An exposed protein surface that mixes carboxylates with small nonpolar side chains poses a double problem: a partner must cover the nonpolar parts while replacing the hydrogen bonds that water offers the acids. Here that surface is a largely helical face of acylphosphatase from Oligoflexus, and the binder is a nanobody. Every structure and binding outcome described here is a computational prediction, not a measurement.

Target sequence: MGKVAKRYYFKGRVQGVGFRYHTHSIAAAFPVQGFVQNLPDGRVEMHAEGEEEVLAALVEAIQDRFTGYIHSYEVQDVTALQLKGFEIRR

Starting nanobody: QVQLQESGGGLVQAGGSLRLSCAASGNTLSGHANGWYRQAPGKEREFVAAIAKNTPPVYADSVKGRFTISRDNAKNTVYLQMNSLKPEDTAVYYCASISNGYWGQGTQVTVSS

Modelled complex:
């Protein structure tokens, strides 16, 4: 079973608090590709590609770093974009 | 602030085993994602293994079936059991508190043929 791709939408106090910066740093510590960006509606979107168990560990690490900031998030299975690296997007 | 100290490195024959330890001070490891990384001379640091609170441990393909990450919460220590070692496993091994971005100083592992 190969890599999967998922799209996460984080809600809460997630803009203006270094969320994208720290998420990028955490993601760099895992074998994942993708991006993180702010959305106009106040959410933060993360696209992540990797083994499913790796993605689960990544999200847990992000939630731990931002305890008390993330109110909720949605996750969708999506088609892989076969990205290189993990980027902060605008 | 978390301080991480690796130990257990050394010289070992190919096919042998070592257990690395990463002791943390200044904060607990049990609620956080922790990992092991390695860097061989002239190469970039690469992911080896990670352990989190609620998800199964994850491993790089090159070490699956040979290495095991574990954590002893009472001792605030993360371990890497390395079996069936190969010369290509030679590197400085680093532990990390991934969620918080803290890294140890590294411990040398040298695998001779």
């Amino acid at each position: 079973m190969g890599k999967v791709a998922k799209r996460y939408y984080f809600k809460g106090r997630v803009q203006g608090v270094g969320f994208r910066y720290h998420t990028h740093s955490i993601a760099a510590a895992f074998p994942v590709q993708g991006f993180v960006q702010n959305l106009p509606d106040g959410r933060v979107e993360m696209h992540a590609e990797g083994e499913e168990e790796v993605l689960a560990a990544l999200v847990e690490a992000i939630q731990d770093r931002f305890t008390g900031y993330i109110h909720s998030y949605e996750v969708q299975d999506v088609t892989a974009l076969q990205l290189k690296g993990f980027e902060i997007r605008r | 602030q978390v301080q991480l100290q690796e130990s257990g490195g050394g010289l070992v024959q190919a096919g042998g085993s070592l257990r690395l330890s990463c002791a943390a001070s200044g904060n607990t490891l049990s609620g956080h994602a922790n990992g092991w990384y390695r860097q061989a001379p002239g190469k970039e640091r690469e992911f080896v293994a990670a352990i989190a609170k609620n998800t199964p441990p994850v491993y790089a393909d090159s070490v699956k079936g040979r290495f095991t990450i574990s954590r002893d919460n009472a001792k605030n220590t993360v371990y890497l059991q390395m079996n069936s070692l190969k010369p290509e496993d030679t590197a400085v091994y680093y532990c990390a508190s991934i969620s918080n971005g803290y890294w140890g100083q590294g411990t040398q592992v040298t695998v001779s043929s």

Numbering runs sequentially along each chain, without an antibody scheme. At the outset, the binder's CDR2 loop hydrogen-bonds to target E60, while its H32 (CDR1) and S99 (CDR3) bond to target D64. Binder I98 lies against target I26, A29 and F30, and framework Y37 and F47 meet target A29 and P31. Each round edits the best binder so far, called the reference.

## Round 1

G31->T/K53->P/S99->R/N100->I, applied to the starting design, yields a looser predicted binder. In CDR3, R99 gives up serine's hydrogen bonds to target D64 and the A61 backbone, and brings a positive charge near target R65. In CDR2, proline has no amide hydrogen to donate, and binder residues 53 to 55 all lose bonds to target E60. Either disturbance could explain the decline.

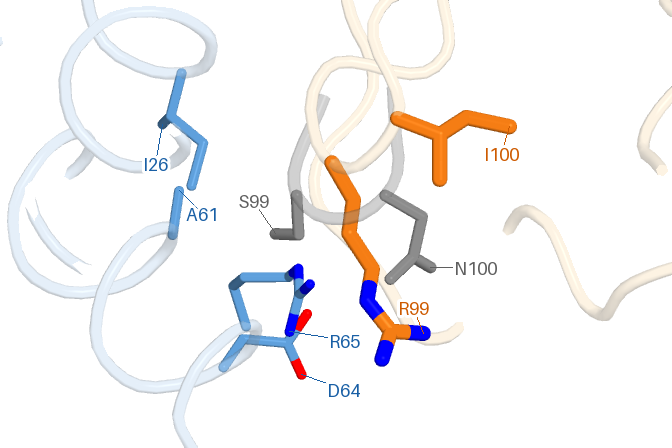
S99->R/N100->I near target A61, D64 and R65, with old side chains gray, new ones orange and target residues blue. These views use one predicted model apiece and draw its polar contacts as dashes; the text goes by what most predictions agree on, which may be fewer bonds.

## Round 2

The binder bearing I98->V/S99->G is predicted to engage the target less tightly than the reference does. Valine, one carbon shorter, still touches target I26 and A29 but no longer reaches F30. Glycine forfeits serine's hydrogen bonds, and binder H32 also lets go of target D64. Trimming CDR3 seems to cost both packing and polar contact.

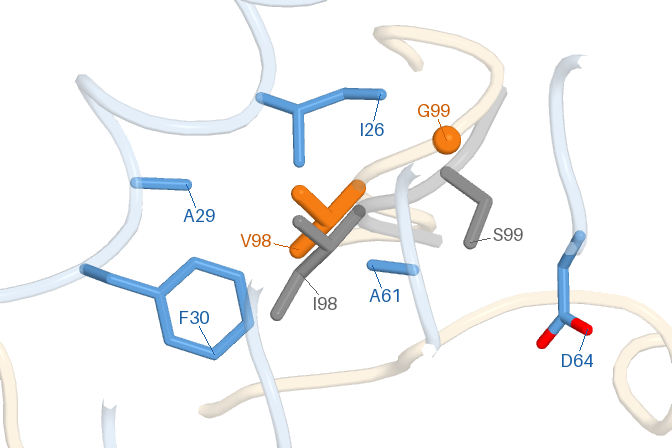
I98->V/S99->G near target I26, A29, F30 and D64.

## Round 3

I'd call G31->Y/N54->S about neutral for predicted binding. Tyrosine in CDR1 only grazes target D64, as glycine did. Serine preserves asparagine's backbone and side-chain hydrogen bonds to target E60, which may be why less packing there, and the loss of binder S99's bond to target A61, are tolerated. The starting design remains the reference.

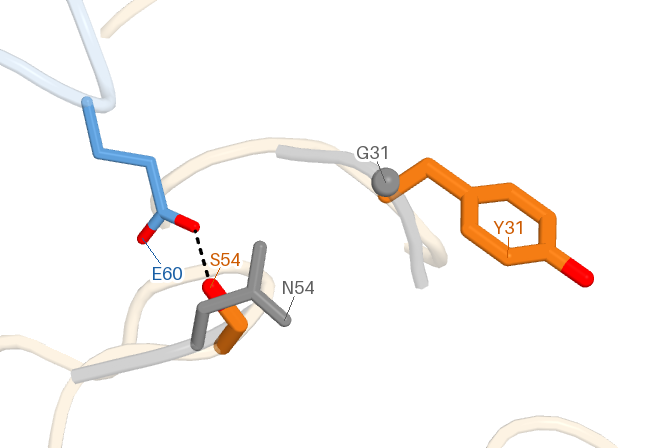
N54->S/G31->Y with target E60.

## Round 4

N54->R/S99->T leaves the nanobody a stronger binder in the model. Arginine keeps the backbone bond and packing with target E60, and is long enough to form a salt bridge with target D64. T99 trades serine's hydrogen bonds for packing against target R65, while binder H32 loses hold of D64. The new charge pair plausibly outweighs these losses, although neither edit is tested alone. Both are carried forward.

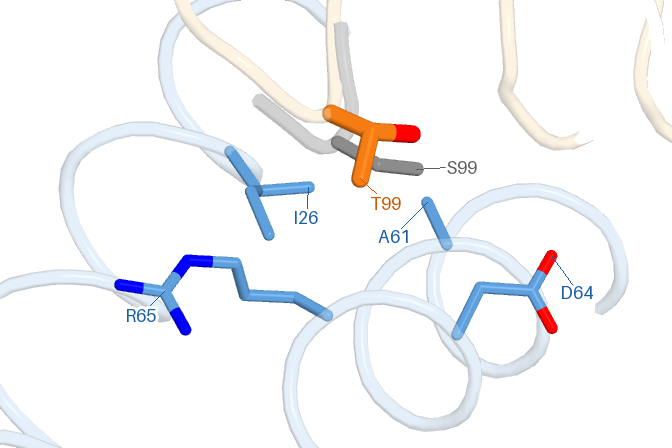
S99->T near target A61, D64 and R65.

## Round 5

For H32->Y/N100->F, the computed call is better. Neither old side chain has a steady contact in the reference. Now Y32 rests against target D64, F100 lies on target R65, and binder T99 also reaches D64. Charged side chains have carbon stems that rings can cover, a likely source of the gain. This design becomes the reference.

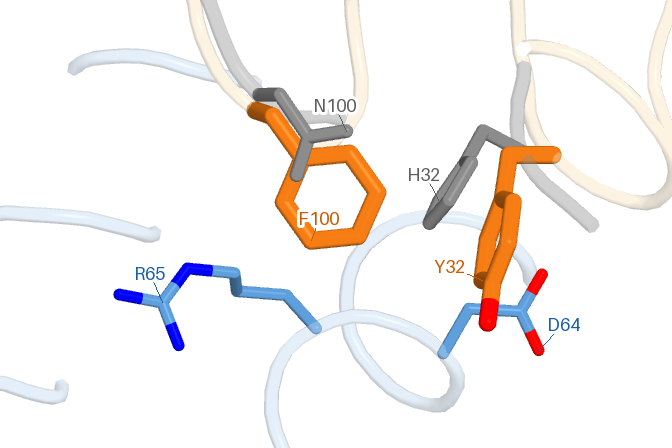
N100->F/H32->Y with target D64 and R65.

## Round 6

For the binder carrying T55->F/T99->I, predicted association is strongly disfavored relative to the reference. F55 touches target A56 and E60 but lacks the hydroxyl that bonded to E60. I99 exchanges target D64 for A61, and binder F100 comes off target R65. Binder R54 gains a salt bridge to E60, apparently too little to offset replacing both threonines with purely nonpolar groups.

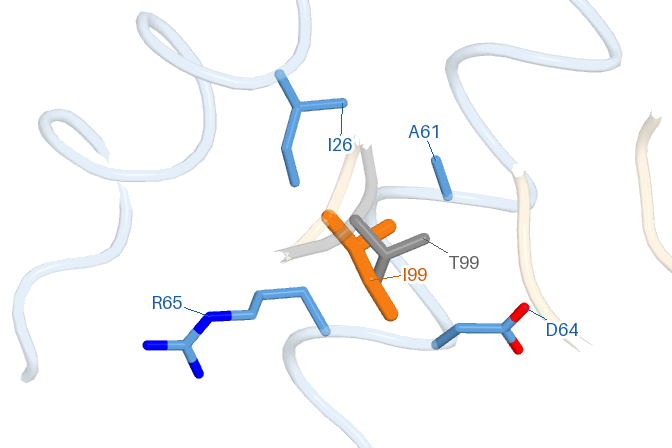
T99->I near target A61, D64 and R65.

## Round 7

Y32->F/V58->S, applied to the reference, yields a far looser predicted binder. Valine in CDR2 fits against target E53 and V54, whereas the smaller, polar serine hardly reaches them. F32 still lies on target D64. Lost nonpolar cover at 58 is the visible change, but tyrosine's hydroxyl may matter in a way the contacts do not reveal.

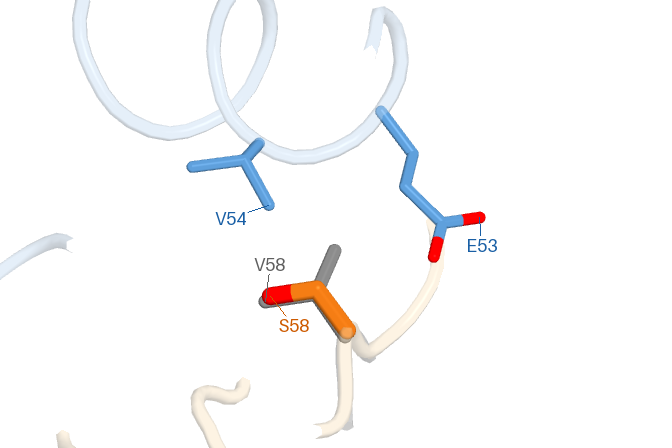
V58->S with target E53 and V54.

## Round 8

The binder bearing Y32->D/A50->L/I98->Y/F100->M is expected to engage the target much less tightly than the reference does. D32 and M100 lose the contacts their rings made, and aspartate is a poor electrostatic match for target D64. L50 adds packing on target F30 and V54, but Y98 drops target I26. Framework Y37 stops packing on target A29, and framework K64 loses its salt bridge to target E51. The added bulk may unsettle the fit.

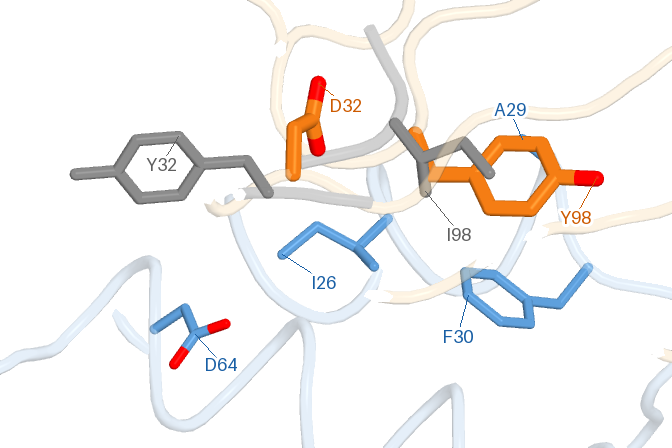
I98->Y/Y32->D near target I26, A29, F30 and D64.

## Round 9

I'd call G31->I/Y32->I/T55->N/F100->N a loser for predicted binding. N55 keeps threonine's contacts and adds a hydrogen bond to the backbone of target A56, while I31 stays marginal. The cost more probably lies with I32 and N100, which make no lasting contact where the rings covered target D64 and R65. Binder T99 leaves D64 too.

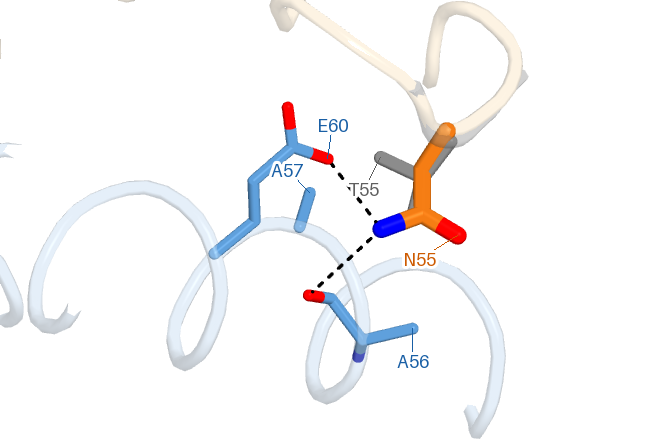
T55->N near target A56, A57 and E60.

## Round 10

A33->V/N34->A/K53->S/P57->N makes the nanobody a stronger predicted binder. In CDR1, valine fills out against target E60 and A61, where alanine only brushed A61. S53 adds a side-chain hydrogen bond to E60 alongside its backbone bond, and binder R54 now pairs with both target E60 and D64. A34 and N57 make little or no contact. A closer fit around E60 is the likely benefit, and all four edits enter the reference.

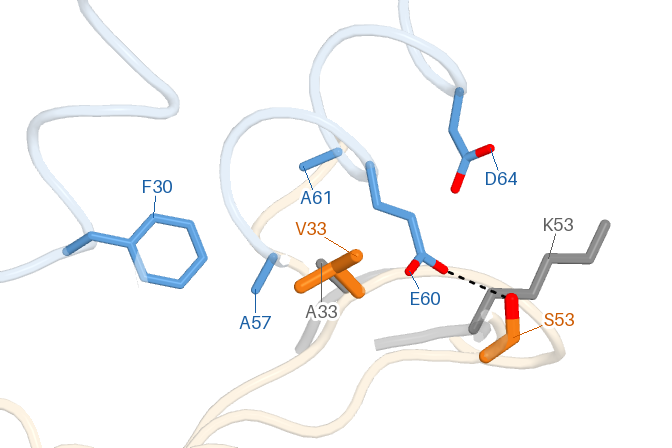
A33->V/K53->S near target E60, A61 and D64.

## Round 11

For T55->K/F100->I, the computed call is worse. Lysine might seem a natural partner for target E60, yet it forms no salt bridge, and the side-chain bonds from binder positions 55 and 53 both vanish. I100 fails to hold target R65. At E60, a well-placed hydroxyl may be worth more than a flexible charge, though the missing ring could share the blame.

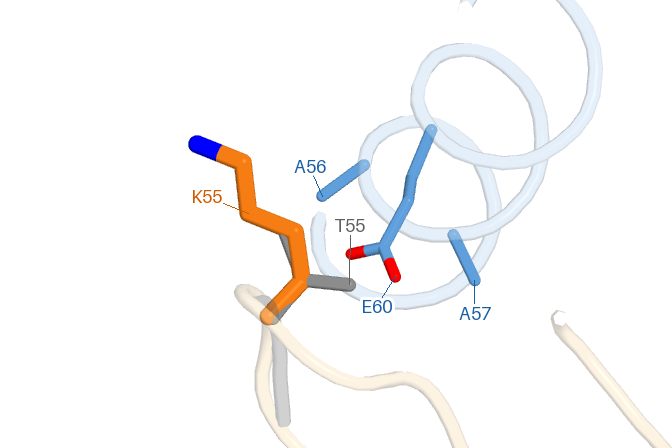
T55->K near target A56, A57 and E60.

## Round 12

With A52->L/T55->P, predicted association is strongly disfavored relative to the reference. Leucine gains packing on target A57 and E60, but proline loses every contact threonine made, and binder R54 parts from E60 as well. Proline can donate neither of threonine's hydrogen bonds, and the larger residue at 52 may also push the loop away.

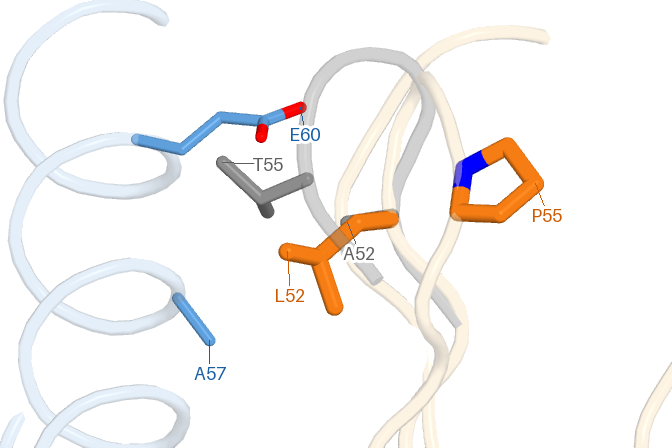
T55->P/A52->L near target A57 and E60, with the old binder laid onto the new pose.

## Round 13

Y32->S/T55->Y yields a far looser binder in the prediction. Serine scarcely reaches target D64. Y55 leans on target A56 and E60 but loses both hydrogen bonds to E60. Having a hydroxyl is apparently not enough, since tyrosine holds it much farther from the backbone than threonine does.

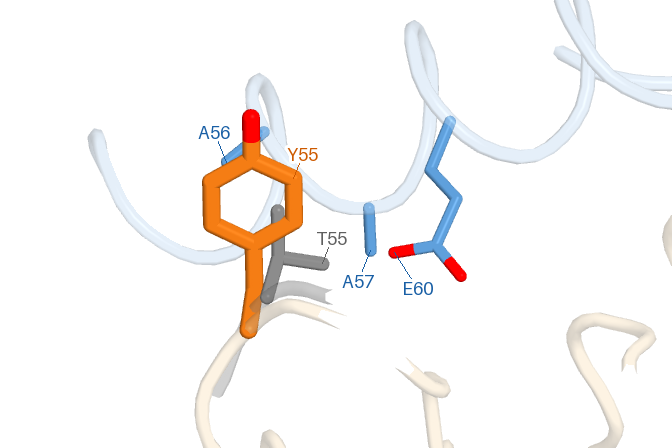
T55->Y near target A56, A57 and E60.

## Round 14

The binder bearing Y32->H/A52->K is modelled to engage the target much less tightly than the reference does. H32 keeps contact with target D64, and both it and binder T99 gain hydrogen bonds to that acid. K52 presses on target A57 and E60 without forming a charge pair, while binder R54 loses its salt bridge to D64 and binder T55 leaves target A56. As with leucine, bulk at 52 seems to displace its neighbors.

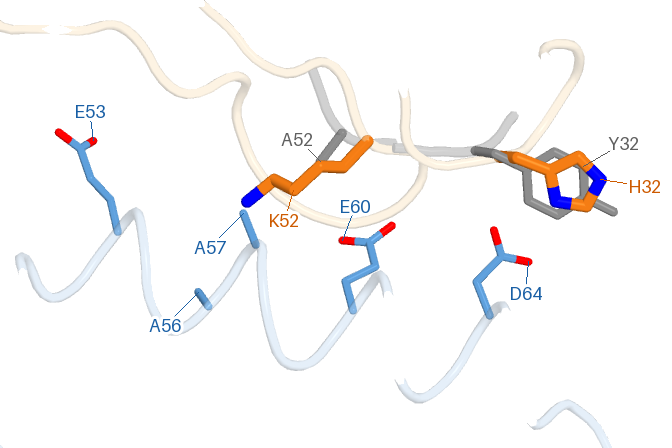
A52->K/Y32->H near target A56, A57, E60 and D64.

## Round 15

I'd call Y32->F/V58->Y/I98->T/T99->G a heavy loser for predicted binding. T98 keeps target F30 but drops A29, and G99 gives up packing on target D64 and R65. Yet Y58 retains valine's contacts and adds a hydrogen bond to target E51, F32 stays on D64, and new contacts appear elsewhere. The contacts do not fully explain so large a decline, though the thinner CDR3 is a candidate.

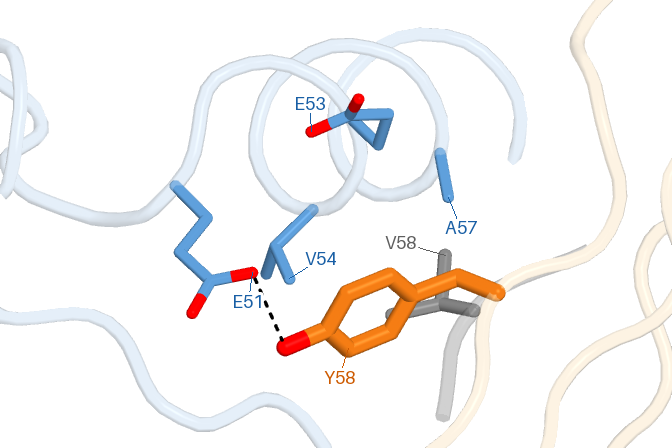
V58->Y near target E51, E53 and V54.

## Round 16

S53->N/P56->K leaves the nanobody about as good a predicted binder as before. N53 keeps the backbone bond to target E60 but loses the side-chain bond, while K56 gains packing against target E53. The two changes may cancel, or each may matter little. The reference stands.

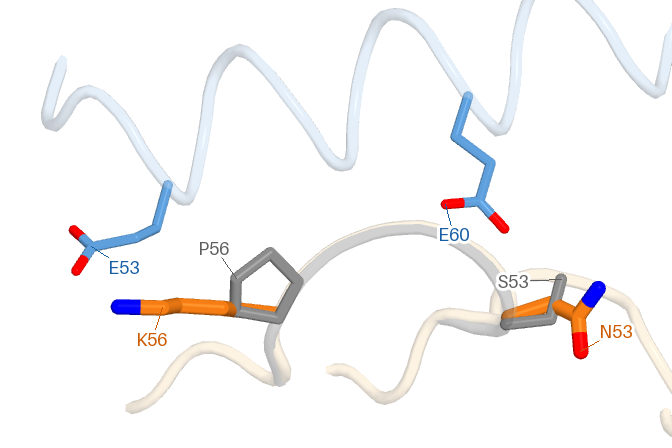
S53->N/P56->K with target E53 and E60.

## What the site asks of a binder

The best design is that of round 10, which also carries the edits of rounds 4 and 5. It is predicted to bind far better than the starting nanobody, with a confidently modelled interface.

Final nanobody: QVQLQESGGGLVQAGGSLRLSCAASGNTLSGYVAGWYRQAPGKEREFVAAIASRTPNVYADSVKGRFTISRDNAKNTVYLQMNSLKPEDTAVYYCASITFGYWGQGTQVTVSS

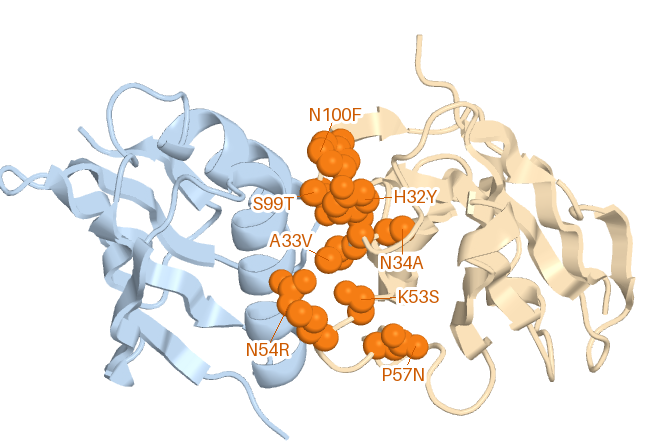
The final complex, with the target pale blue, the binder pale orange and side chains that differ from the start as orange spheres.

Because edits came in groups, preferences at single positions are inferences. The predictions favor surrounding target E60 with hydrogen-bond donors from the backbone of binder residues 53 to 55, helped by a short polar side chain such as threonine at 55. Serine fits at 53, although its side-chain bond appears dispensable. Arginine at 54 spans target E60 and D64.

Around this polar center, they favor close packing: binder Y32, T99 and F100 over target D64 and R65, V33 against target E60 and A61, V58 against target E53 and V54, and I98 against target A29 and F30. Framework Y37 and F47, never varied, meet target A29 and P31.

The less favored designs suggest avoiding bulk at binder position 52, proline at 53 or 55, long or aromatic side chains at 55, positive charge beside target R65, and smaller residues at 58, 98 or 99. Every replacement of Y32 or F100 also accompanies weaker predicted binding. New contacts seem worthwhile chiefly when they leave the existing hold on target E60, D64 and R65 intact.